Designing a minibinder against an M15 family metallopeptidase

The target is an M15 family metallopeptidase from Myxococcota: MTALLAPPTDPFTASIATVPPAVRARMDGVSWHGEQPLCPRWDDLAYLRLSHVTFDGGVAEGELVVAAKLAARTVELFRRLWSLGFPIRSLRLVDDFAASDDASMSADNSSAFNFRFVAGMKLLSQHALGRAIDLNPVENPWRKPTRIVPDEGRAFADRQLIRPGMIVRPGPVVAVFDELGWEWGGDWLHAFDDHHIVWSRRYRSDAVCAIGSTTPIARPIT

The starting design is a 94-residue minibinder: GFTEEEKKEQAEKFPELAKIMIKIWDTEDDEEEKELVIEFLSVFGEYLERLLGISLEDFLPGLNLEIVFGDTDGFLHFVSDKLEDYLKEQEKKQ

Folding the sequences together gives this model.
């Protein structure tokens, strides 16, 4: 009856780097589009390698690309998820899914950076700036009035039936978001996107600068 | 990746909406955020009318700005999804 597994005894590991040439080659023309003026420049992005708990109780290492200014905050987020024993099924660049959000979500892949416009090239995704992260999209689907996204998330539509990898309020995972200043899409009023978290200036917290603080200082907007 | 047609349309028509969204996501000032949301809706409404022939009121019936101001990121997420669905439905009717 818990969203968490046993915390690992192994140490959490992480690295932050500028996006390496081999990774740029995977991303160019897939998730990253240098000809687009709004696409972040390579130096505005960071490549993270992060350990995470797996659903079978083991450990794995994954990859993530985020805005460079959020790299330390993202490492701390994943350190806290590790310490809780929060399982992640897959942590791979969206480029492994041809930059298809649908394919990534259907594979239960957690991901971040994907430069794309939505709605016929008119609107920008928060993932396009590397400031949004999807976590376990199958266990935490976007619950729309007429459908569940991804479709595989139908089994998790009942949010009172708590299982590993779910993000729910109240709960220890969203408490970490609150403490660190991440806005959670499950709290929204116009959309209920349980896998989506984003760094928002409205929820920004100095707690990341004061590593170890348990008091959230992000403030909701009314 | 983007098609050449998509790249051209993007370069010519709608960097305004994406730029306003970035400003909304970046601002620390609650009053500036409200002004930017109003600007977004004005430009978005112009897009809807000029290019799609639909009014803002018909596309977003019952829009309540006080709820929007308290849920800006959720609102933009919703609008983006709704427009994407609308455009997909228009393509099916082709």
């Amino acid at each position: 009856m818990t969203a968490l597994l046993a915390p690992p005894t192994d140490p959490f590991t992480a690295s932050i780097a500028t996006v390496p040439p081999a990774v740029r080659a995977r991303m160019d023309g897939v998730s990253w589009h240098g000809e687009q003026p709004l696409c972040p420049r390579w130096d505005d992005l960071a490549y993270l390698r992060l350990s995470h708990v797996t659903f079978d109780g083991g450990v794995a290492e994954g990859e993530l690309v985020v805005a460079a200014k959020l790299a330390a905050r993202t490492v701390e987020l994943f350190r806290r998820l590790w310490s809780l024993g929060f399982p992640i099924r897959s942590l791979r660049l969206v480029d492994d899914f041809a930059a298809s959000d649908d394919a990534s979500m259907s594979a239960d892949n957690s991901s971040a950076f994907n430069f794309r416009f939505v709605a016929g090239m008119k609107l920008l995704s928060q993932h396009a700036l590397g400031r949004a992260i999807d976590l376990n999209p199958v266990e935490n689907p976007w619950r729309k009035p007429t459908r569940i996204v991804p479709d595989e998330g139908r089994a998790f539509a009942d949010r009172q039936l708590i299982r590993p990898g779910m993000i729910v309020r109240p709960g220890p995972v969203v408490a970490v978001f609150d403490e660190l200043g991440w806005e959670w899409g499950g709290d929204w009023l116009h959309a209920f996107d349980d896998h989506h978290i984003v760094w928002s200036r409205r929820y920004r917290s100095d707690a990341v600068c004061a590593i170890g603080s348990t008091t959230p200082i992000a403030r909701p907007i009314t | 990746g983007f098609t050449e047609e998509e790249k051209k349309e993007q370069a010519e028509k709608f960097p305004e909406l994406a730029k306003i969204m970035i400003k909304i996501w970046d601002t620390e000032d609650d009053e500036e955020e409200k002004e930017l949301v109003i600007e977004f809706l004005s430009v978005f409404g112009e897009y809807l009318e000029r290019l799609l022939g639909i009014s803002l009121e018909d596309f977003l019936p019952g829009l309540n700005l006080e709820i929007v101001f308290g849920d800006t990121d959720g609102f933009l997420h919703f609008v983006s999804d709704k427009l994407e669905d609308y455009l997909k439905e228009q393509e099916k009717k082709q």

Every structure and outcome here reflects a computed view of the interface, not a lab result.

Step 1. Under K7R+M21F, the interface is predicted to become far weaker, so the starting design stays. The binder's M21, in helix 1, rests against target L123 and L124, while its K7 has no lasting contact. A rigid ring may fit those leucines less well than flexible methionine, but the variant cannot be placed reliably enough to tell.

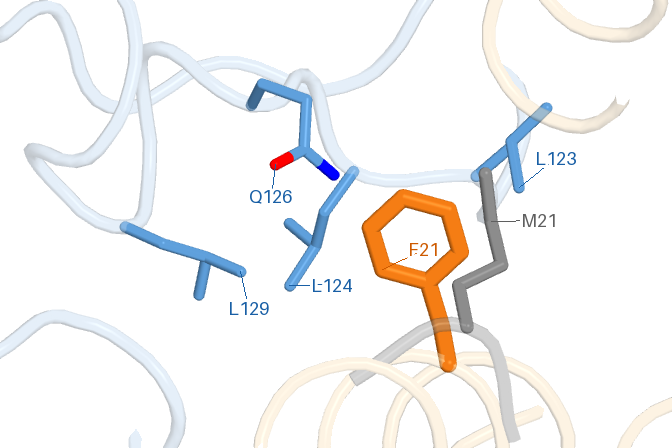
Binder M21F near target L123 and L124, with the old side chain gray, the new one orange and target residues blue. Throughout, dashed lines are the polar contacts of just the one model drawn; some don't hold up in repeat predictions, and the text doesn't count them.

Step 2. Swap in Y47H+F75H and the design is expected to bind far more weakly. Binder Y47 leans on target K122, and binder F75 on target H190. Histidine is smaller and more polar than either, which could undermine both contacts, though no dependable bound structure emerges.

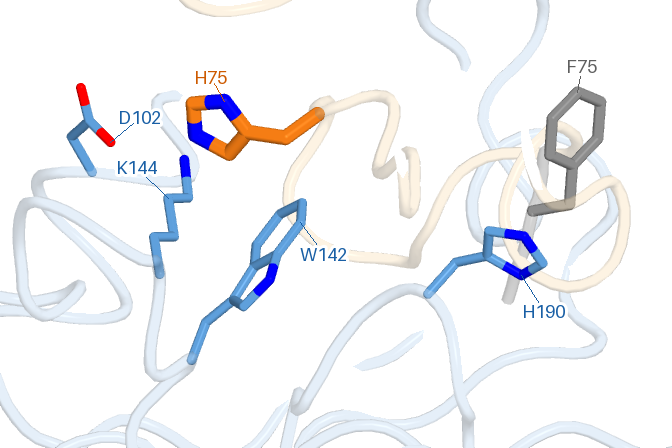
F75H, overlaid on the earlier pose, with target W142, K144 and H190.

Step 3. E6R+D26H seems to diminish predicted affinity sharply. The binder's E6 has no regular partner, but its D26 forms a salt bridge with target R131. The variant's placement is uncertain, and losing that charge pair is one plausible cause.

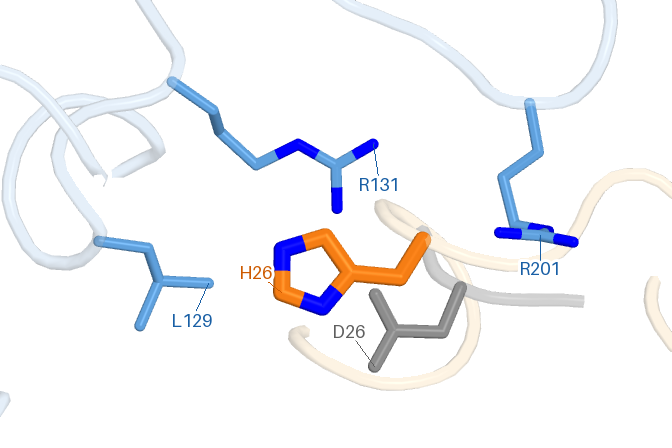
D26H, overlaid on the earlier pose, with target L129, R131 and R201.

Step 4. For F2W+E33P, the computed change in binding is a large decrease. Binder position 2 makes no stable contact either way. Binder E33 pairs with target R202, which proline only grazes, and the salt bridge from binder E28 to target R204 also disappears. Besides removing a charge, proline may disturb helix 2.

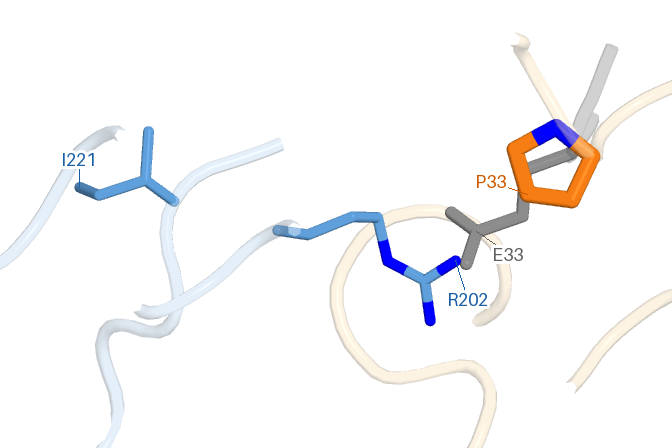
E33P with target R202 and I221.

Step 5. With M21I+E28Y in place, modelled binding falls steeply, leaving no trustworthy pose. Tyrosine lacks the charge that pairs binder E28 with target R204, and branched isoleucine may sit awkwardly against target L123 and L124. Either substitution could be responsible.

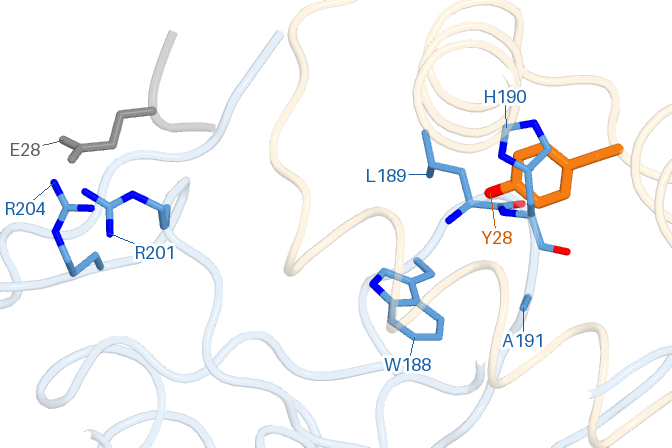
E28Y, overlaid on the earlier pose, with target H190, R201 and R204.

Step 6. Under E6L+T27K, the predicted interface becomes much weaker. Binder position 6 still has no partner. Binder T27 only brushes target R201, whereas the lysine makes a backbone hydrogen bond to it. However, the binder loses its E28 salt bridge to target R204 and its W25 contact with target S125. A positive charge may be unwelcome among these arginines.

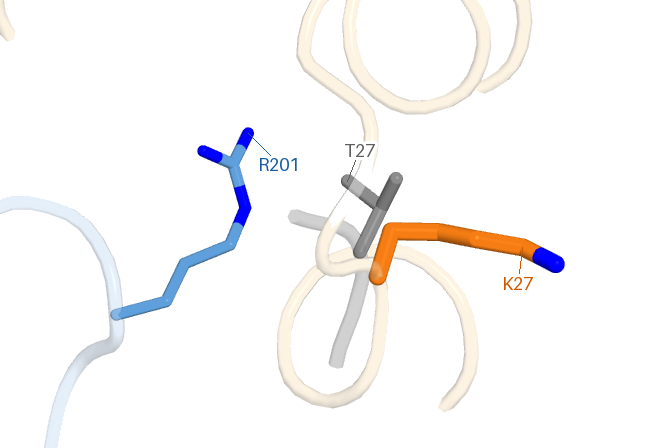
T27K with target R201.

Step 7. Swap in L17M+F75K and the design ends up a far weaker binder in the prediction, with no clear placement. Binder L17 lies against target L123, and binder F75 against target H190. As in step 2, losing the phenyl ring may hurt, but neither step isolates it.

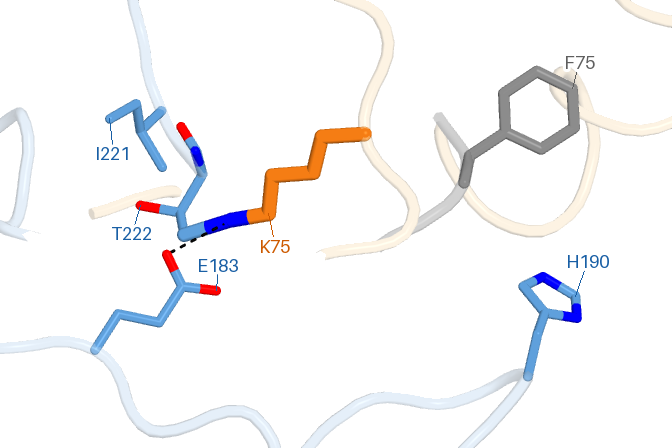
F75K with target E183 and H190.

Step 8. I67K+D73S seems to enhance predicted affinity, and both substitutions enter the best design so far. Binder D73, in helix 4, holds a negative charge close to the target's negative E183. Serine replaces that likely repulsion with a hydrogen bond and keeps the contact with target W188. Binder position 67 only skims target L189 and H190 before and after, so D73S is the likelier explanation, though it is not tested alone. Elsewhere, binder F14 gains contact with target G120 and L123, while binder I22 slips off target L38 and L129.

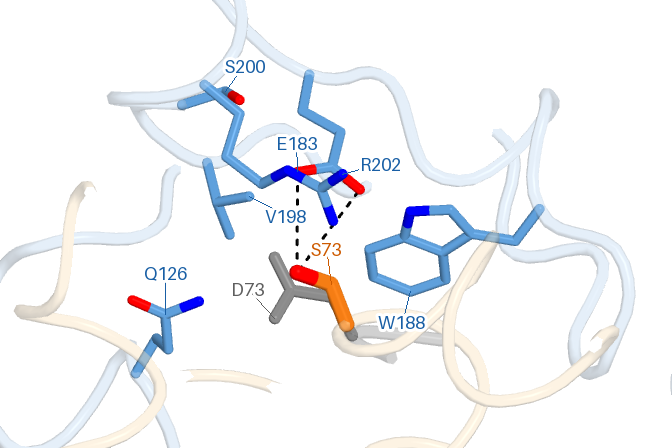
D73S with target E183 and W188.

Step 9. For A11K+A18G, the expected change in binding is a decrease, so the step 8 design stands. Binder A18 nestles against target F117 and L124, while glycine makes only faint contacts and may loosen helix 1. Lysine at binder position 11 gives up alanine's light touch on target A119 and G120. The salt bridge between binder E84 and target K122 also goes.

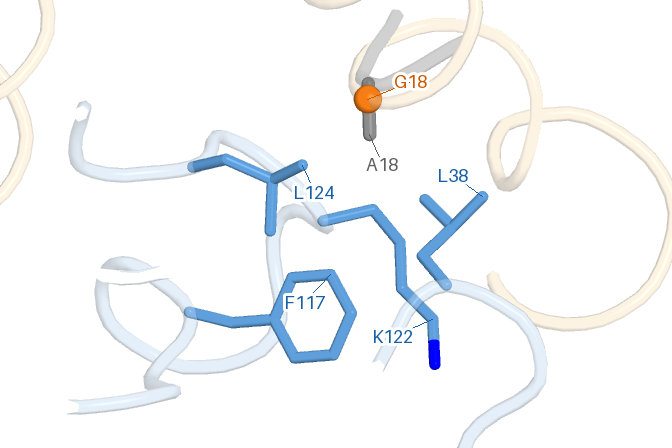
A18G with target L38, F117, K122 and L124.

Step 10. With E28Y+F78V in place, predicted binding drops sharply and the pose is unresolved. In the best design so far, binder E28 pairs with target R201, and binder F78 rests on target H190. Tyrosine removes the charge and valine may be too short to replace the ring. E28Y has now appeared in two poor variants, never alone.

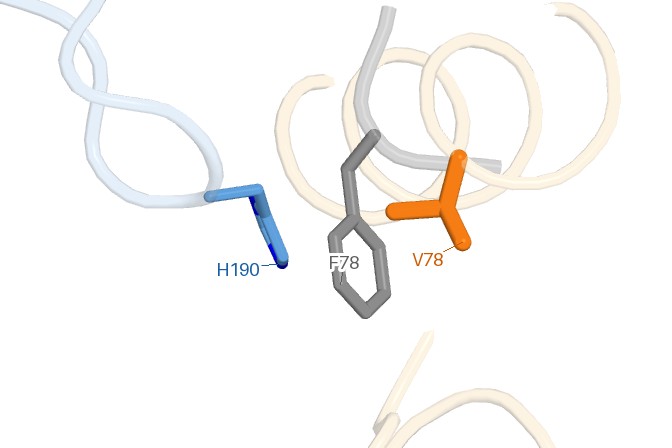
F78V, overlaid on the earlier pose, with target H190.

Step 11. Under M21L+W25T, the interface is computed to become far weaker. Leucine at binder position 21 keeps the contact with target L123. Binder W25, however, spreads across target L124, S125, Q126 and L129, while threonine merely grazes target R131. Losing that broad ring is the likely cost, and the binder's F14 and A18 lose contacts too.

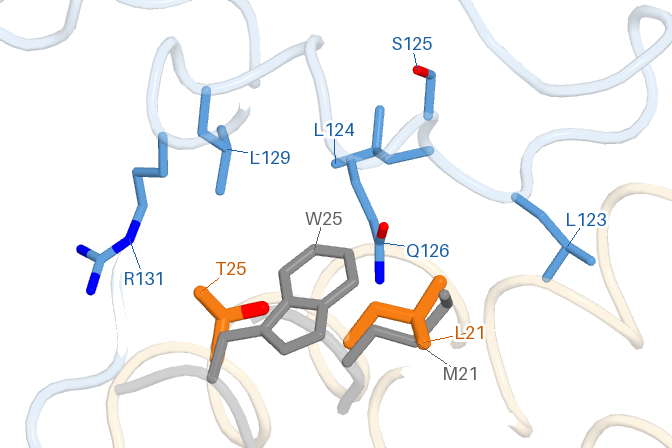
W25T and M21L with target L123 through Q126, L129 and R131.

Step 12. Swap in P15Y+D85E and the design is predicted to bind more strongly, so both join I67K+D73S in the best design so far. Binder P15 touches only target F117. Tyrosine keeps that contact, extends over target P37, L38 and A119, and hydrogen bonds to target Q36. Binder D85 pairs with target R147, and the longer glutamate reaches target K144 as well. Binder Q10 also gains a hydrogen bond to the backbone of target G120. Both substitutions plausibly help by reaching more partners, but their shares cannot be separated.

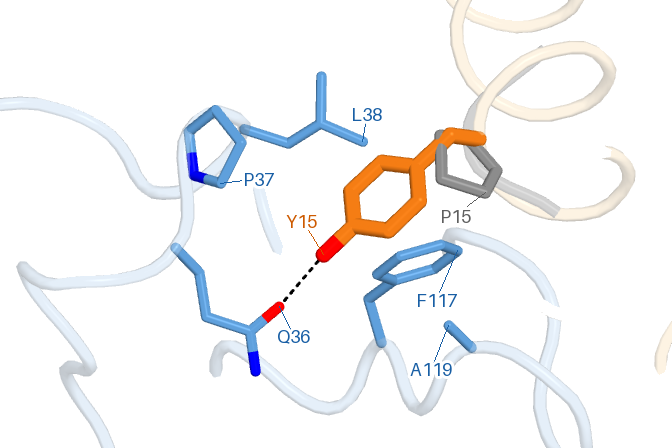
P15Y with target Q36, P37, L38, F117 and A119.

Step 13. F14M+E85G appears to reduce modelled affinity, so the step 12 design stays. Methionine at binder position 14 covers the same target loop residues as phenylalanine, F117 and A119 through L123. Glycine at binder position 85 forfeits the salt bridges to target K144 and R147 and may destabilize helix 4, making it the stronger suspect.

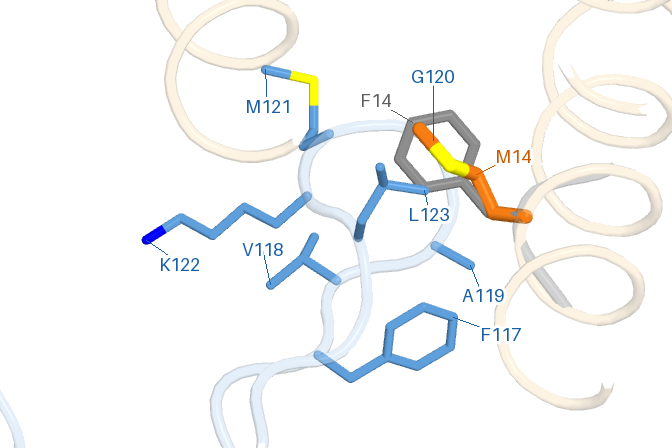
F14M with target F117 through L123.

Step 14. For F14L+F40V, the prediction is a large decrease in binding. Of the target loop that binder F14 covers, leucine retains only F117, and binder Q10 loses its hold on target G120. Since methionine keeps the loop contacts, reach may matter more here than aromaticity. Binder position 40 has no persistent target contact in either design, though valine could alter the binder's own packing.

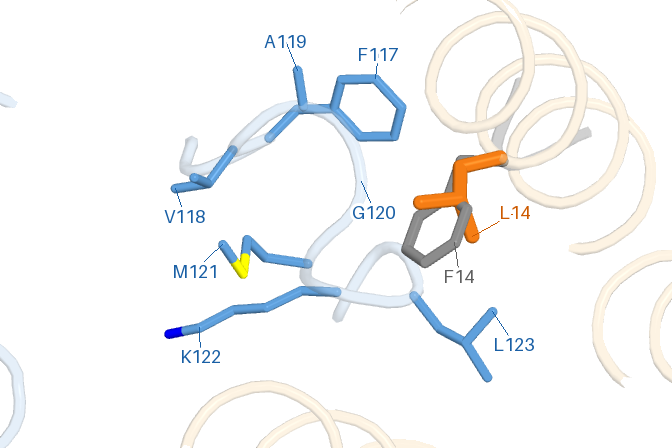
F14L with target F117 through L123.

Step 15. With L17Y+D81W in place, computed binding falls a long way. Binder position 17 still meets target L123. Tryptophan at binder position 81 lies against target W142, K144 and P145, but sacrifices aspartate's salt bridge to K144, and binder E85 loses its bridge to that lysine too. Extra surface may be a poor trade for charge pairing here.

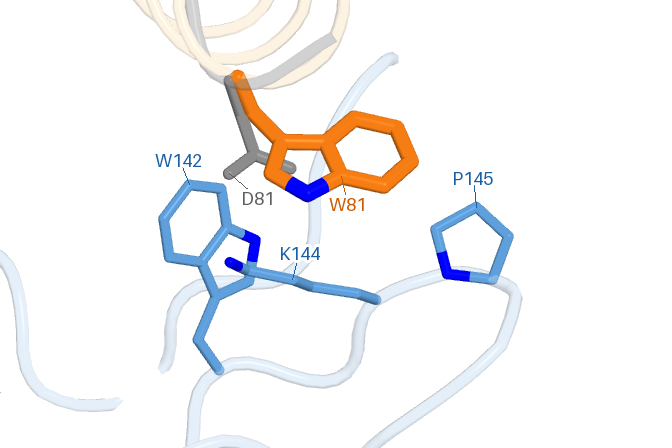
D81W with target W142, K144 and P145.

Step 16. Under D30E+G74F, the interface is expected to weaken greatly. Binder D30 pairs with target R201 and R202, while glutamate, despite the same charge, holds neither. Binder G74 sits lightly by target W188, H190 and A191. Phenylalanine presses on that tryptophan, but binder D71 loses its own contact with it and its hydrogen bonds to target H190, which suggests crowding.

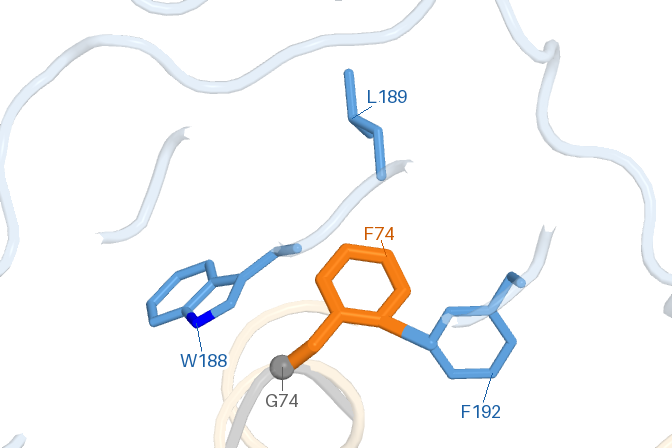
G74F with target W188, L189 and F192, the old binder overlaid on the new pose.

Step 17. Swap in A18L+D29A and the modelled binder ends up far weaker, without a reliable pose. Binder D29 has no fixed partner, while binder A18 fits against target F117 and L124. Leucine may overfill a space that glycine, in step 9, may have left underfilled.

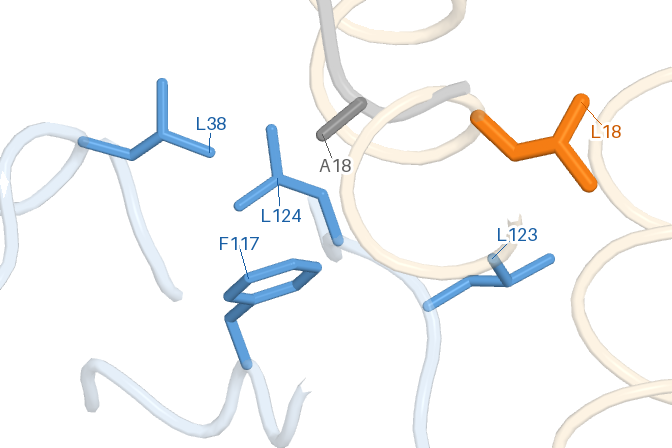
A18L, overlaid on the earlier pose, with target L38, F117, L123 and L124.

Step 18. G74I+F75T seems to cut predicted affinity severely. Isoleucine at binder position 74 presses on target W188, which glycine only brushes, and threonine loses binder F75's contact with target H190. The binder shifts, and its D71 again leaves target W188. As in step 16, bulk at position 74 may displace a useful neighbor.

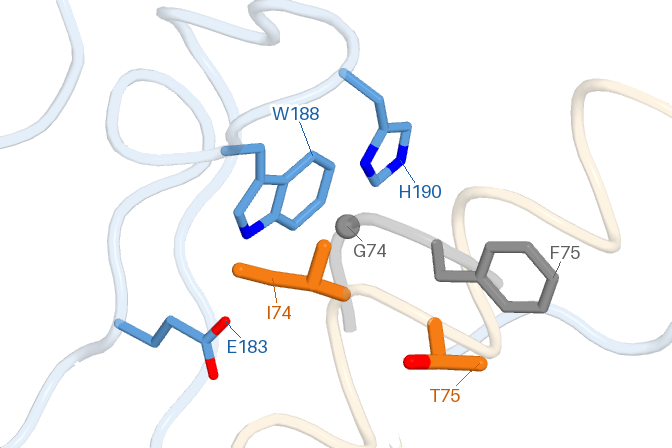
G74I and F75T with target E183, W188 and H190.

The best design overall comes from step 12 and carries P15Y+I67K+D73S+D85E. It is predicted to bind far better than the start, with a confidently modelled interface.

Its sequence is: GFTEEEKKEQAEKFYELAKIMIKIWDTEDDEEEKELVIEFLSVFGEYLERLLGISLEDFLPGLNLEKVFGDTSGFLHFVSDKLEEYLKEQEKKQ

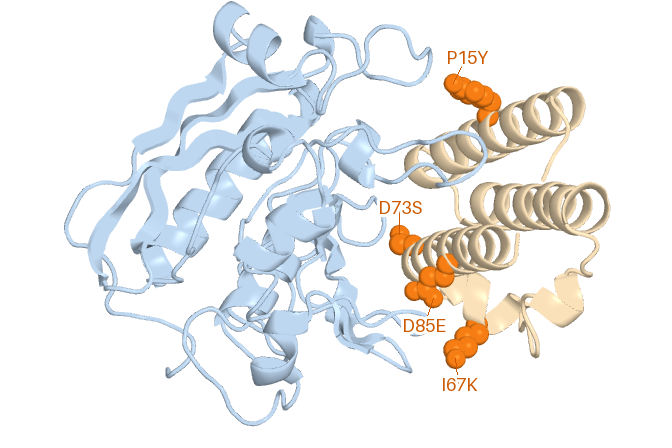
The final complex, with the target pale blue, the binder pale orange and side chains that differ from the start as orange spheres.

Because substitutions come in pairs, lessons about single positions are inferences. The predictions favor a hydrophobic face on binder helix 1 against the target's F117 to L129 stretch: broad rings at F14, Y15 and W25, nonpolar L17 and M21, and a small alanine at 18. They also favor binder acids facing the target's basic residues, with D26 at target R131, E28, D30 and E33 around target R201, R202 and R204, and D81 and E85 around target K144 and R147.

Beside the acidic target E183, the preference is for a neutral hydrogen bond donor such as binder S73. Along target W188 to H190, it is for the binder's hydrogen-bonding D71, tiny G74 and aromatic F75 and F78. The predictions argue against putting like charges together, trading salt bridges for bulk, shrinking the interface rings, and forcing large side chains into binder positions 18 and 74.